Researcher: The target is a sigma-70 family RNA polymerase sigma factor from an unclassified Ekhidna, possibly just one domain of it.

Target sequence: MEISDEQLMSLVRAGQLDYLNELFHRYSKRIYNYFLKSTLERSDSDDLTQELFVRVMRYRNSYKEGRSVQFWIFQIARNMVKDHFRKMKVHRDQFNPVEVMPEVREEVDEGALENEKKLHLAMKKLPDEKRELLVLSKFQGMKYEQIAKLRNTTVSNIKVQVHRTIKELKDVYFEMSDDE

Starting binder sequence: GDDDDDELKEIKKFVKKLYEKAEKMLDKLLPKKKKNGDDDEDTEELEKLKEEIRKDMEEVKKRLDNRKAGDDKKIRKALMKLLKKVFKFMRLL

Structure prediction before any mutation:
């Protein structure tokens, strides 16, 4: 029988830190992909992923027994993304930031990847808050109830925001095709 | 006693155990024939990271053995930095 995430975290809280290794294996890839889609930078996403698990260990006693481990971990991750962008804004203001040069993307497999590349670029044009909403709901599969709790709002509001964001993404996506 | 002292020792013990498990796994995954530095910039990075982790563990041990009043925050910070490197090592596997 497989031990649940909540059981593992309870053991970690009880001082059996070795069980954190199993949580790392279960979440490491999902967390990296969340950071990658949120920050759009591989280097930052690596660093944030490592730091997230350090924070899971460091703040293990703030996890409340019986609560969703997935919710708690992504709450930490979401806060880290917000802090990451706040630090970037302060840094740029402090140093009269130079315009970030467009990064040349590495070659990828040809063919069907054109739509994936176009979707990625369209996602990049969304405001951070709207991009996060799609990342949580569509890529991470988080239930609207959990997202509503993260954003301190209602499920109905999340449903409306997702609908609007998908429409906006669609408009951006097809506008890029026309402008090509 | 001081609960912080016990916690720092437990964290160090966990980090060491975690790294040793990851290092053992690396030994099983590496091709035995191919030398680590050929087409393997990833392997070279792993070897560099191994050395950094070993040095940091030795430093943390030294600081814990010789700690003075007020050192606990600095030692905790060093332990968290070390744990971060161990998680990086595990991701590169």

Modeller: All the structures and binding effects here are computed, and none is measured.

Researcher: What happens when the binder takes E7V and K17R together?

Modeller: Predicted binding is reduced. Both positions lie in the binder's first helix, where Glu7 forms a salt bridge with the target's Arg60 and Lys17 forms one with the target's Asp18. Valine cannot keep the first pairing, while arginine could in principle keep the second. The mutant has no reliable placement on the target, and neither edit can be blamed alone. The starting design remains the running best.

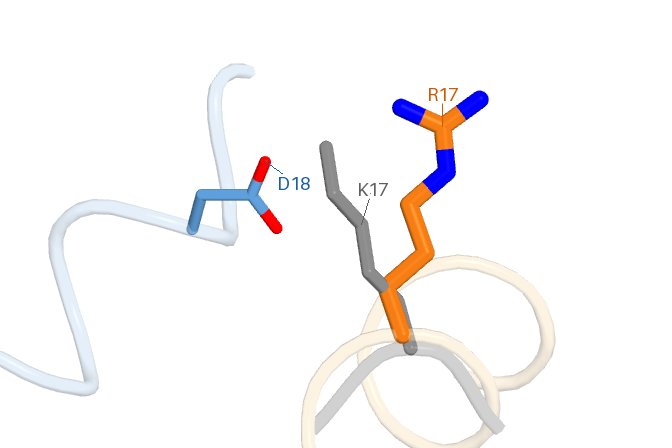
K17R beside the target's Asp18, with the mutant laid onto the earlier pose, the old side chain in gray, the new one in orange and target residues in blue. The close-ups each come from a single predicted structure, whose polar contacts are dashed; the text follows the consensus of the predictions, so the two can differ.

Researcher: And I11L, in the same helix?

Modeller: This mutant is far less likely to bind, by the model. The binder's Ile11 rests against the target's Met57. Leucine is just as large and greasy but branches farther from the backbone, so shape may matter here. With no trustworthy pose for the mutant, the contacts don't explain the size of the loss.

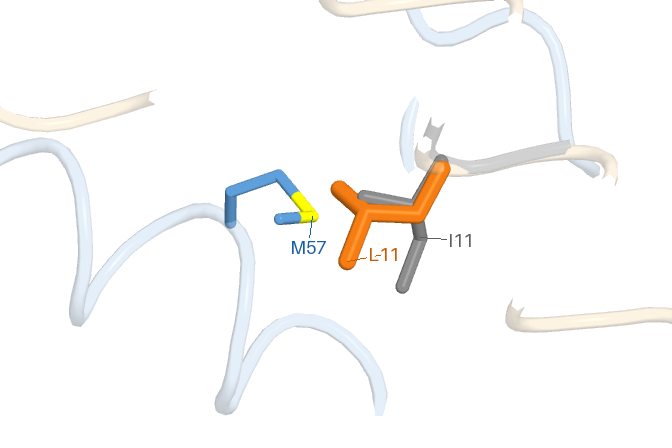
I11L near the target's Met57, with the mutant overlaid on the earlier pose.

Researcher: What does K84I do in the binder's third helix?

Modeller: It is predicted to diminish binding sharply. Lys84 lays its chain along the target's Gln50 and Val54 and forms salt bridges with Asp47 and Glu51. Isoleucine offers hydrocarbon but no charge, and the model no longer settles on a complex. That acidic patch probably needs a positive partner.

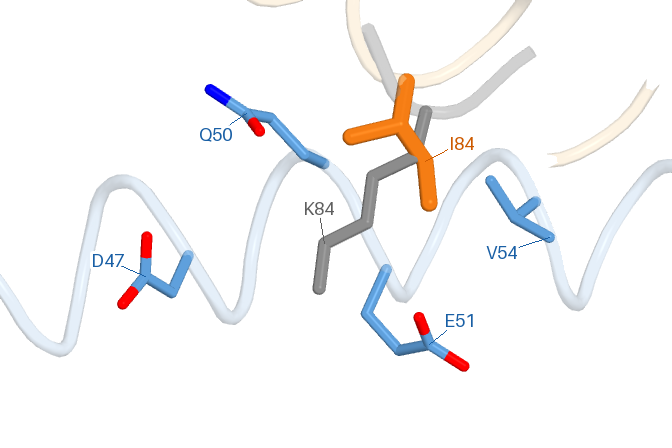
K84I with the target's Asp47, Gln50, Glu51 and Val54.

Researcher: How does E7K fare?

Modeller: Predicted affinity decreases steeply. The edit swaps the binder's acid facing the target's Arg60 for a base, and the docking becomes uncertain. Repulsion in place of a salt bridge is the likely cause, which also fits the earlier loss when valine sat here.

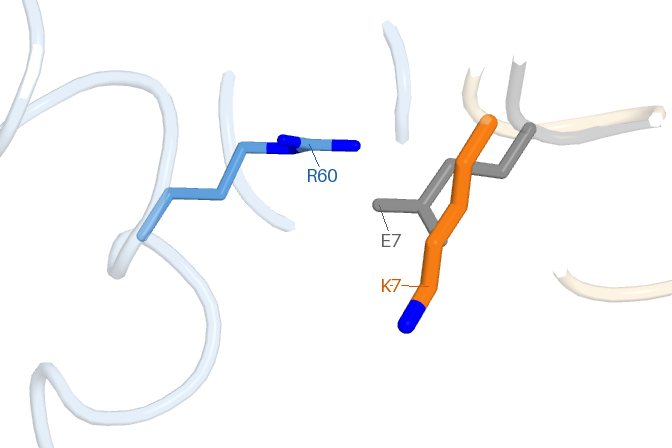
E7K next to the target's Arg60.

Researcher: What about M80V with F87Q?

Modeller: Predicted binding is greatly reduced. In the third helix, the binder's Met80 touches the target's Val54 and Met57, and Phe87 sits among Phe24, Gln50, Phe53 and Val54. The pair shortens one side chain and puts a polar amide into a largely hydrophobic site. No dependable pose emerges, and either edit could contribute.

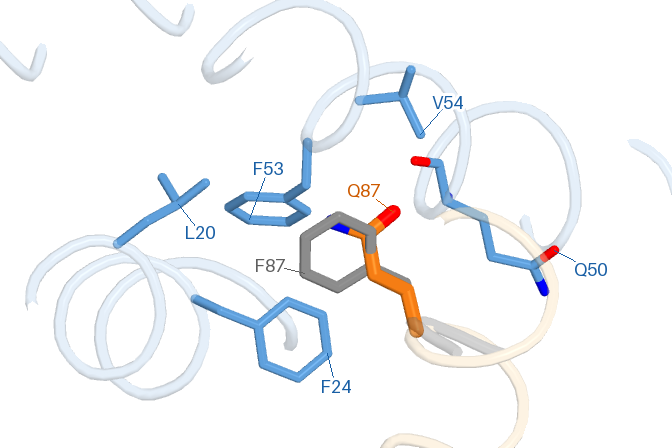
F87Q among the target's Leu20, Phe24, Gln50, Phe53 and Val54, with the mutant placed on the earlier pose.

Researcher: And M80V by itself?

Modeller: The binder is less likely to bind, by the model, though the drop is smaller than for the pair. Its placement is again unreliable. Short, branched valine may not reach the target's Val54 and Met57 as methionine does. The comparison suggests that F87Q adds a cost of its own.

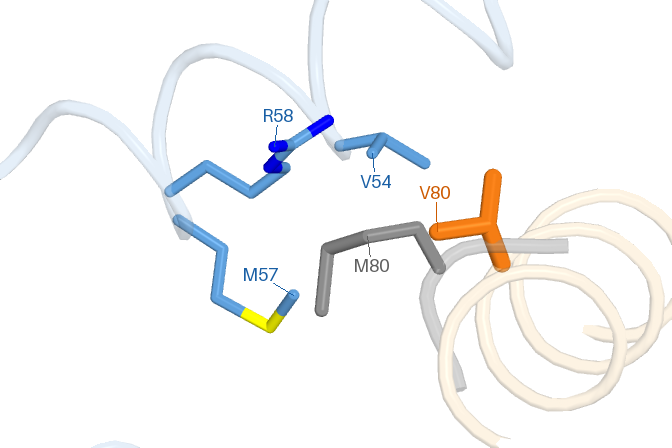
M80V with the target's Val54, Met57 and Arg58.

Researcher: What comes of E10K and N36S?

Modeller: Predicted binding is improved. The binder's position 10, in the first helix, only grazes the target's Leu17 as either glutamate or lysine. Position 36 makes no lasting contact before or after. The contacts therefore don't explain the gain, and neither edit can take the credit. Both carry forward in the new running best.

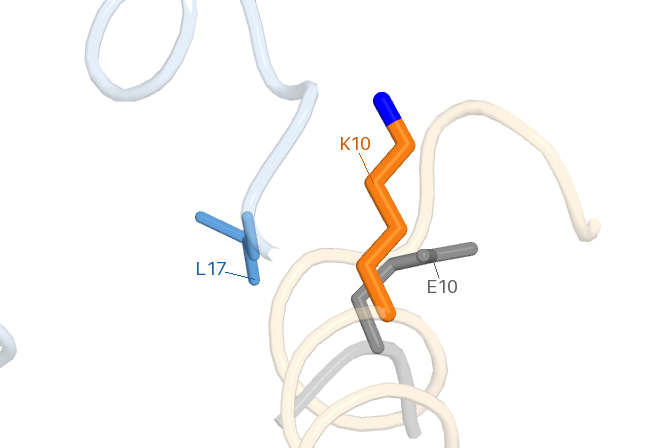
E10K near the target's Leu17.

Researcher: On that background, what do K17V and R91D do?

Modeller: Predicted affinity decreases by a wide margin. The binder's Lys17 pairs with the target's Asp18. Its Arg91, late in the third helix, lies against the target's Phe24, Tyr32 and Thr49 and pairs with Asp46. The mutant gives up both positive charges and sets an acid near Asp46. That plausibly explains why it finds no convincing pose, though the edits cannot be separated.

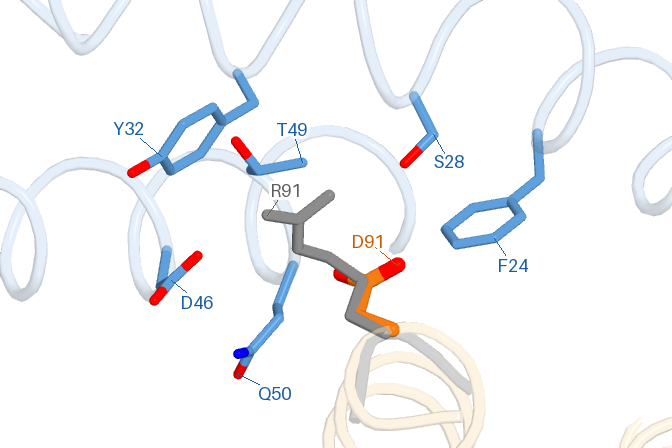
R91D with the target's Phe24, Ser28, Tyr32, Asp46, Thr49 and Gln50, with the mutant overlaid on the earlier pose.

Researcher: How about K17Y with K84Q?

Modeller: Together they are predicted to diminish binding severely, and the model cannot place the binder with any certainty. Tyrosine and glutamine can form hydrogen bonds, but neither supplies the charge that the binder's Lys17 offers the target's Asp18, or that Lys84 offers Asp47 and Glu51. Polarity alone may be too little, at one site or both.

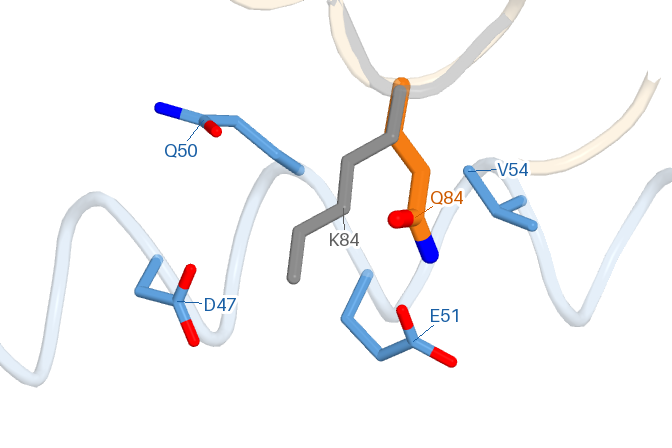
K84Q by the target's Asp47, Gln50, Glu51 and Val54, with the mutant set on the earlier pose.

Researcher: And the neighbouring edits K17L and L18G?

Modeller: By the model, this mutant is much less likely to bind. Leucine at the binder's position 17 cannot form the salt bridge to the target's Asp18. Glycine removes the side chain with which the binder's Leu18 touches the target's Asn21, and it tends to loosen helices too. The pose is unresolved, so these remain possible causes.

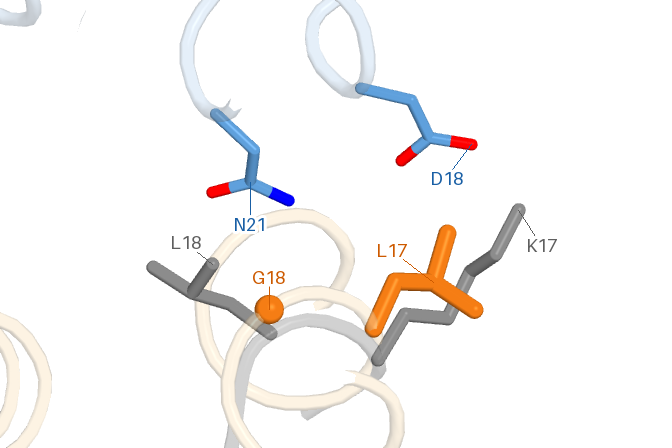
K17L and L18G with the target's Asp18 and Asn21.

Researcher: What is the effect of F14M and K88H?

Modeller: Predicted binding is reduced. The binder's Phe14, in the first helix, covers the target's Leu17, Asp18 and Leu20, whereas methionine reaches only Leu17. The binder's Ile11 also loses touch with the target's Met57. In the third helix, His88 keeps lysine's contact with the target's Gln50 and adds a hydrogen bond to it. The thinner packing around position 14 seems the likelier cause, but neither edit appears alone.

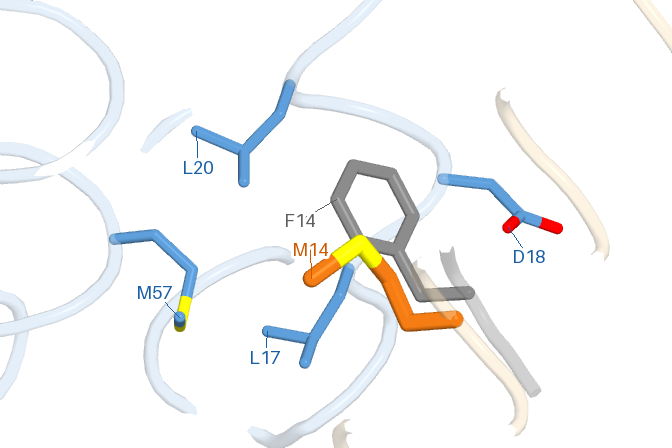
F14M with the target's Leu17, Asp18, Leu20 and Met57.

Researcher: What does M80E give?

Modeller: Predicted affinity increases. In the running best, the binder's Met80 lies against the target's Val54, Met57 and Arg58. Glutamate keeps all three contacts and adds a salt bridge to Arg58, while the binder's Lys84 gains packing against the target's Glu51. Unlike valine, glutamate seems to combine enough reach with a charge that suits its neighbour. M80E joins the running best.

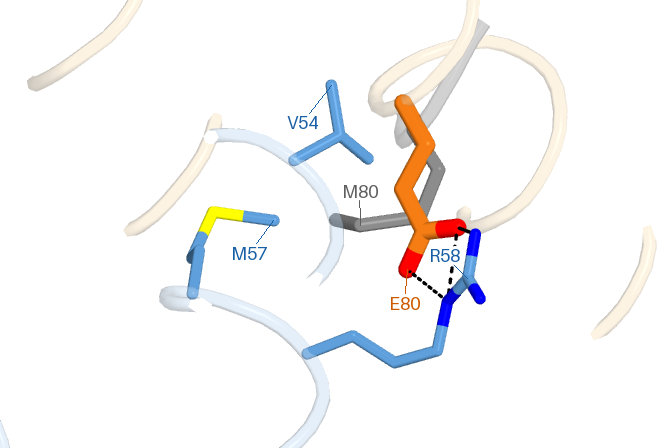
M80E with the target's Val54, Met57 and Arg58.

Researcher: And F87V together with M90N?

Modeller: The pair is predicted to boost binding. The binder's Val87 keeps the contacts with the target's Phe24, Gln50 and Phe53, and trades Val54 for Thr49. Asn90 touches Phe24, as methionine did. Elsewhere, the binder's Lys13 gains a salt bridge to the target's Asp18, and Phe14 shifts from Asp18 to Asn21. The binder's Lys84 loses its bridge to Asp47, and Lys88 leaves Gln50.

Smaller side chains may let the helices settle differently, although the credit cannot be divided. Set against the glutamine mutant, this suggests position 87 needs nonpolar character more than a ring. Both edits enter the running best.

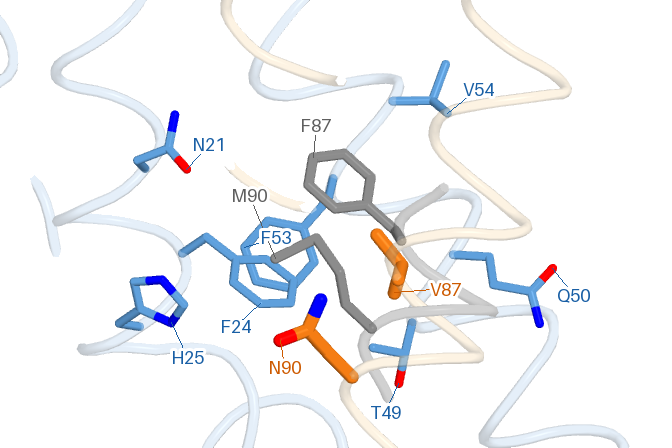
F87V and M90N with the target's Asn21, Phe24, His25, Thr49, Gln50, Phe53 and Val54.

Researcher: What happens with F14N and K84N?

Modeller: Predicted binding is heavily reduced. The binder's Phe14 now contacts the target's Leu17, Leu20, Asn21 and Met57, with a backbone hydrogen bond to Asn21. Lys84 lies along the target's Gln50 and Val54 and pairs with Glu51. Small, neutral asparagine replaces neither the ring's surface nor the lysine's charge, and no credible complex results. Both losses probably matter, in line with the earlier mutants at these positions.

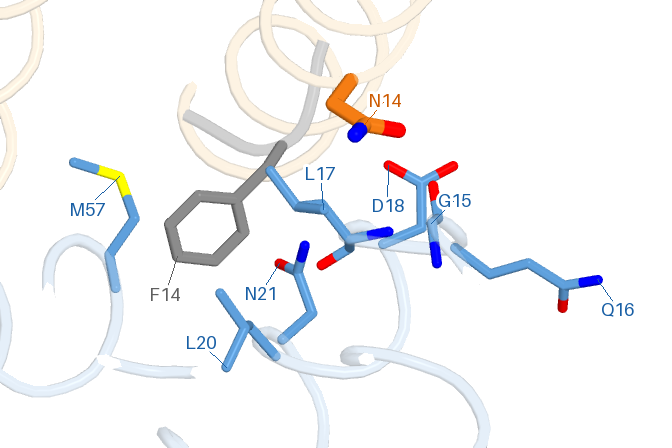
F14N near the target's Gly15, Gln16, Leu17, Asp18, Leu20, Asn21 and Met57, with the mutant laid onto the earlier pose.

Researcher: And K21R, in the binder's first helix?

Modeller: Predicted binding is essentially unchanged. Arginine keeps lysine's contact with the target's His25, and adds a hydrogen bond to Asn21 and a salt bridge to Glu22. A backbone hydrogen bond with the target's Asn21 also passes from the binder's Leu18 to its Lys17. Exposed polar contacts compete with water, which may be why they bring no clear gain. The running best keeps lysine.

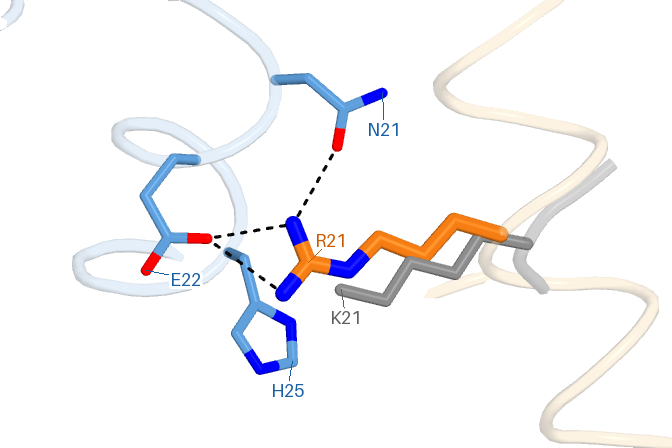
K21R with the target's Asn21, Glu22 and His25.

Researcher: What does R91P do?

Modeller: The mutant is far less likely to bind, by the model. The binder's Arg91 rests on the target's Tyr32 and pairs with Asp46, while proline makes only a backbone hydrogen bond with Ser28. The binder's Lys88 regains the target's Gln50, but Lys13 loses Asp18 and Leu18 loses its hydrogen bond to Asn21. As with aspartate here, the missing long, positive side chain is a likely cause, and proline may also distort the helix end.

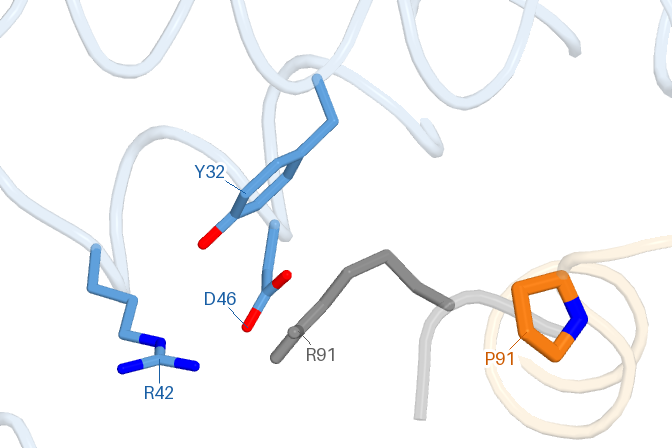
R91P with the target's Tyr32, Arg42 and Asp46.

Researcher: Which design comes out best overall?

Modeller: The one carrying E10K, N36S, M80E, F87V and M90N. It is much more likely to bind than the start, by the model, and its interface is predicted with confidence.

Final sequence: GDDDDDELKKIKKFVKKLYEKAEKMLDKLLPKKKKSGDDDEDTEELEKLKEEIRKDMEEVKKRLDNRKAGDDKKIRKALEKLLKKVVKFNRLL

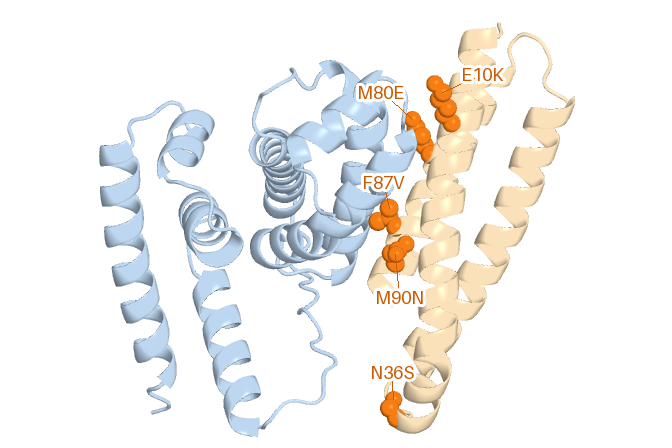
The whole final complex, with the target in pale blue, the binder in pale orange and side chains that differ from the start as orange spheres.

Researcher: So what does this target want from a binder?

Modeller: The predictions favor two helices presenting a hydrophobic centre edged with matching charges. In the centre, they favor the binder's Ile11 against the target's Met57, and an aromatic Phe14 over Leu17, Leu20 and Met57. The binder's Leu18 and Leu83 add packing, and a nonpolar residue at 87 meets the target's Phe24 and Phe53. Valine serves there when paired with Asn90.

Around the edge, the predictions favor acids at binder positions 7 and 80, facing the target's Arg60 and Arg58. They favor the binder's Lys84 by the target's Glu51 and its Arg91 by Asp46, which Lys88 also reaches in the final design. The binder's Lys13 and Lys17 both meet the target's Asp18, though position 17 changes only in paired edits. Position 21 accepts lysine or arginine.

The changes to avoid, by these predictions, are removing or reversing the charges at 7, 84 and 91, and putting leucine at 11, valine at 80 or proline at 91. With less certainty, because the edits come in pairs, the predictions also disfavor replacing Lys17, losing the ring at 14, glycine at 18 and a polar side chain at 87.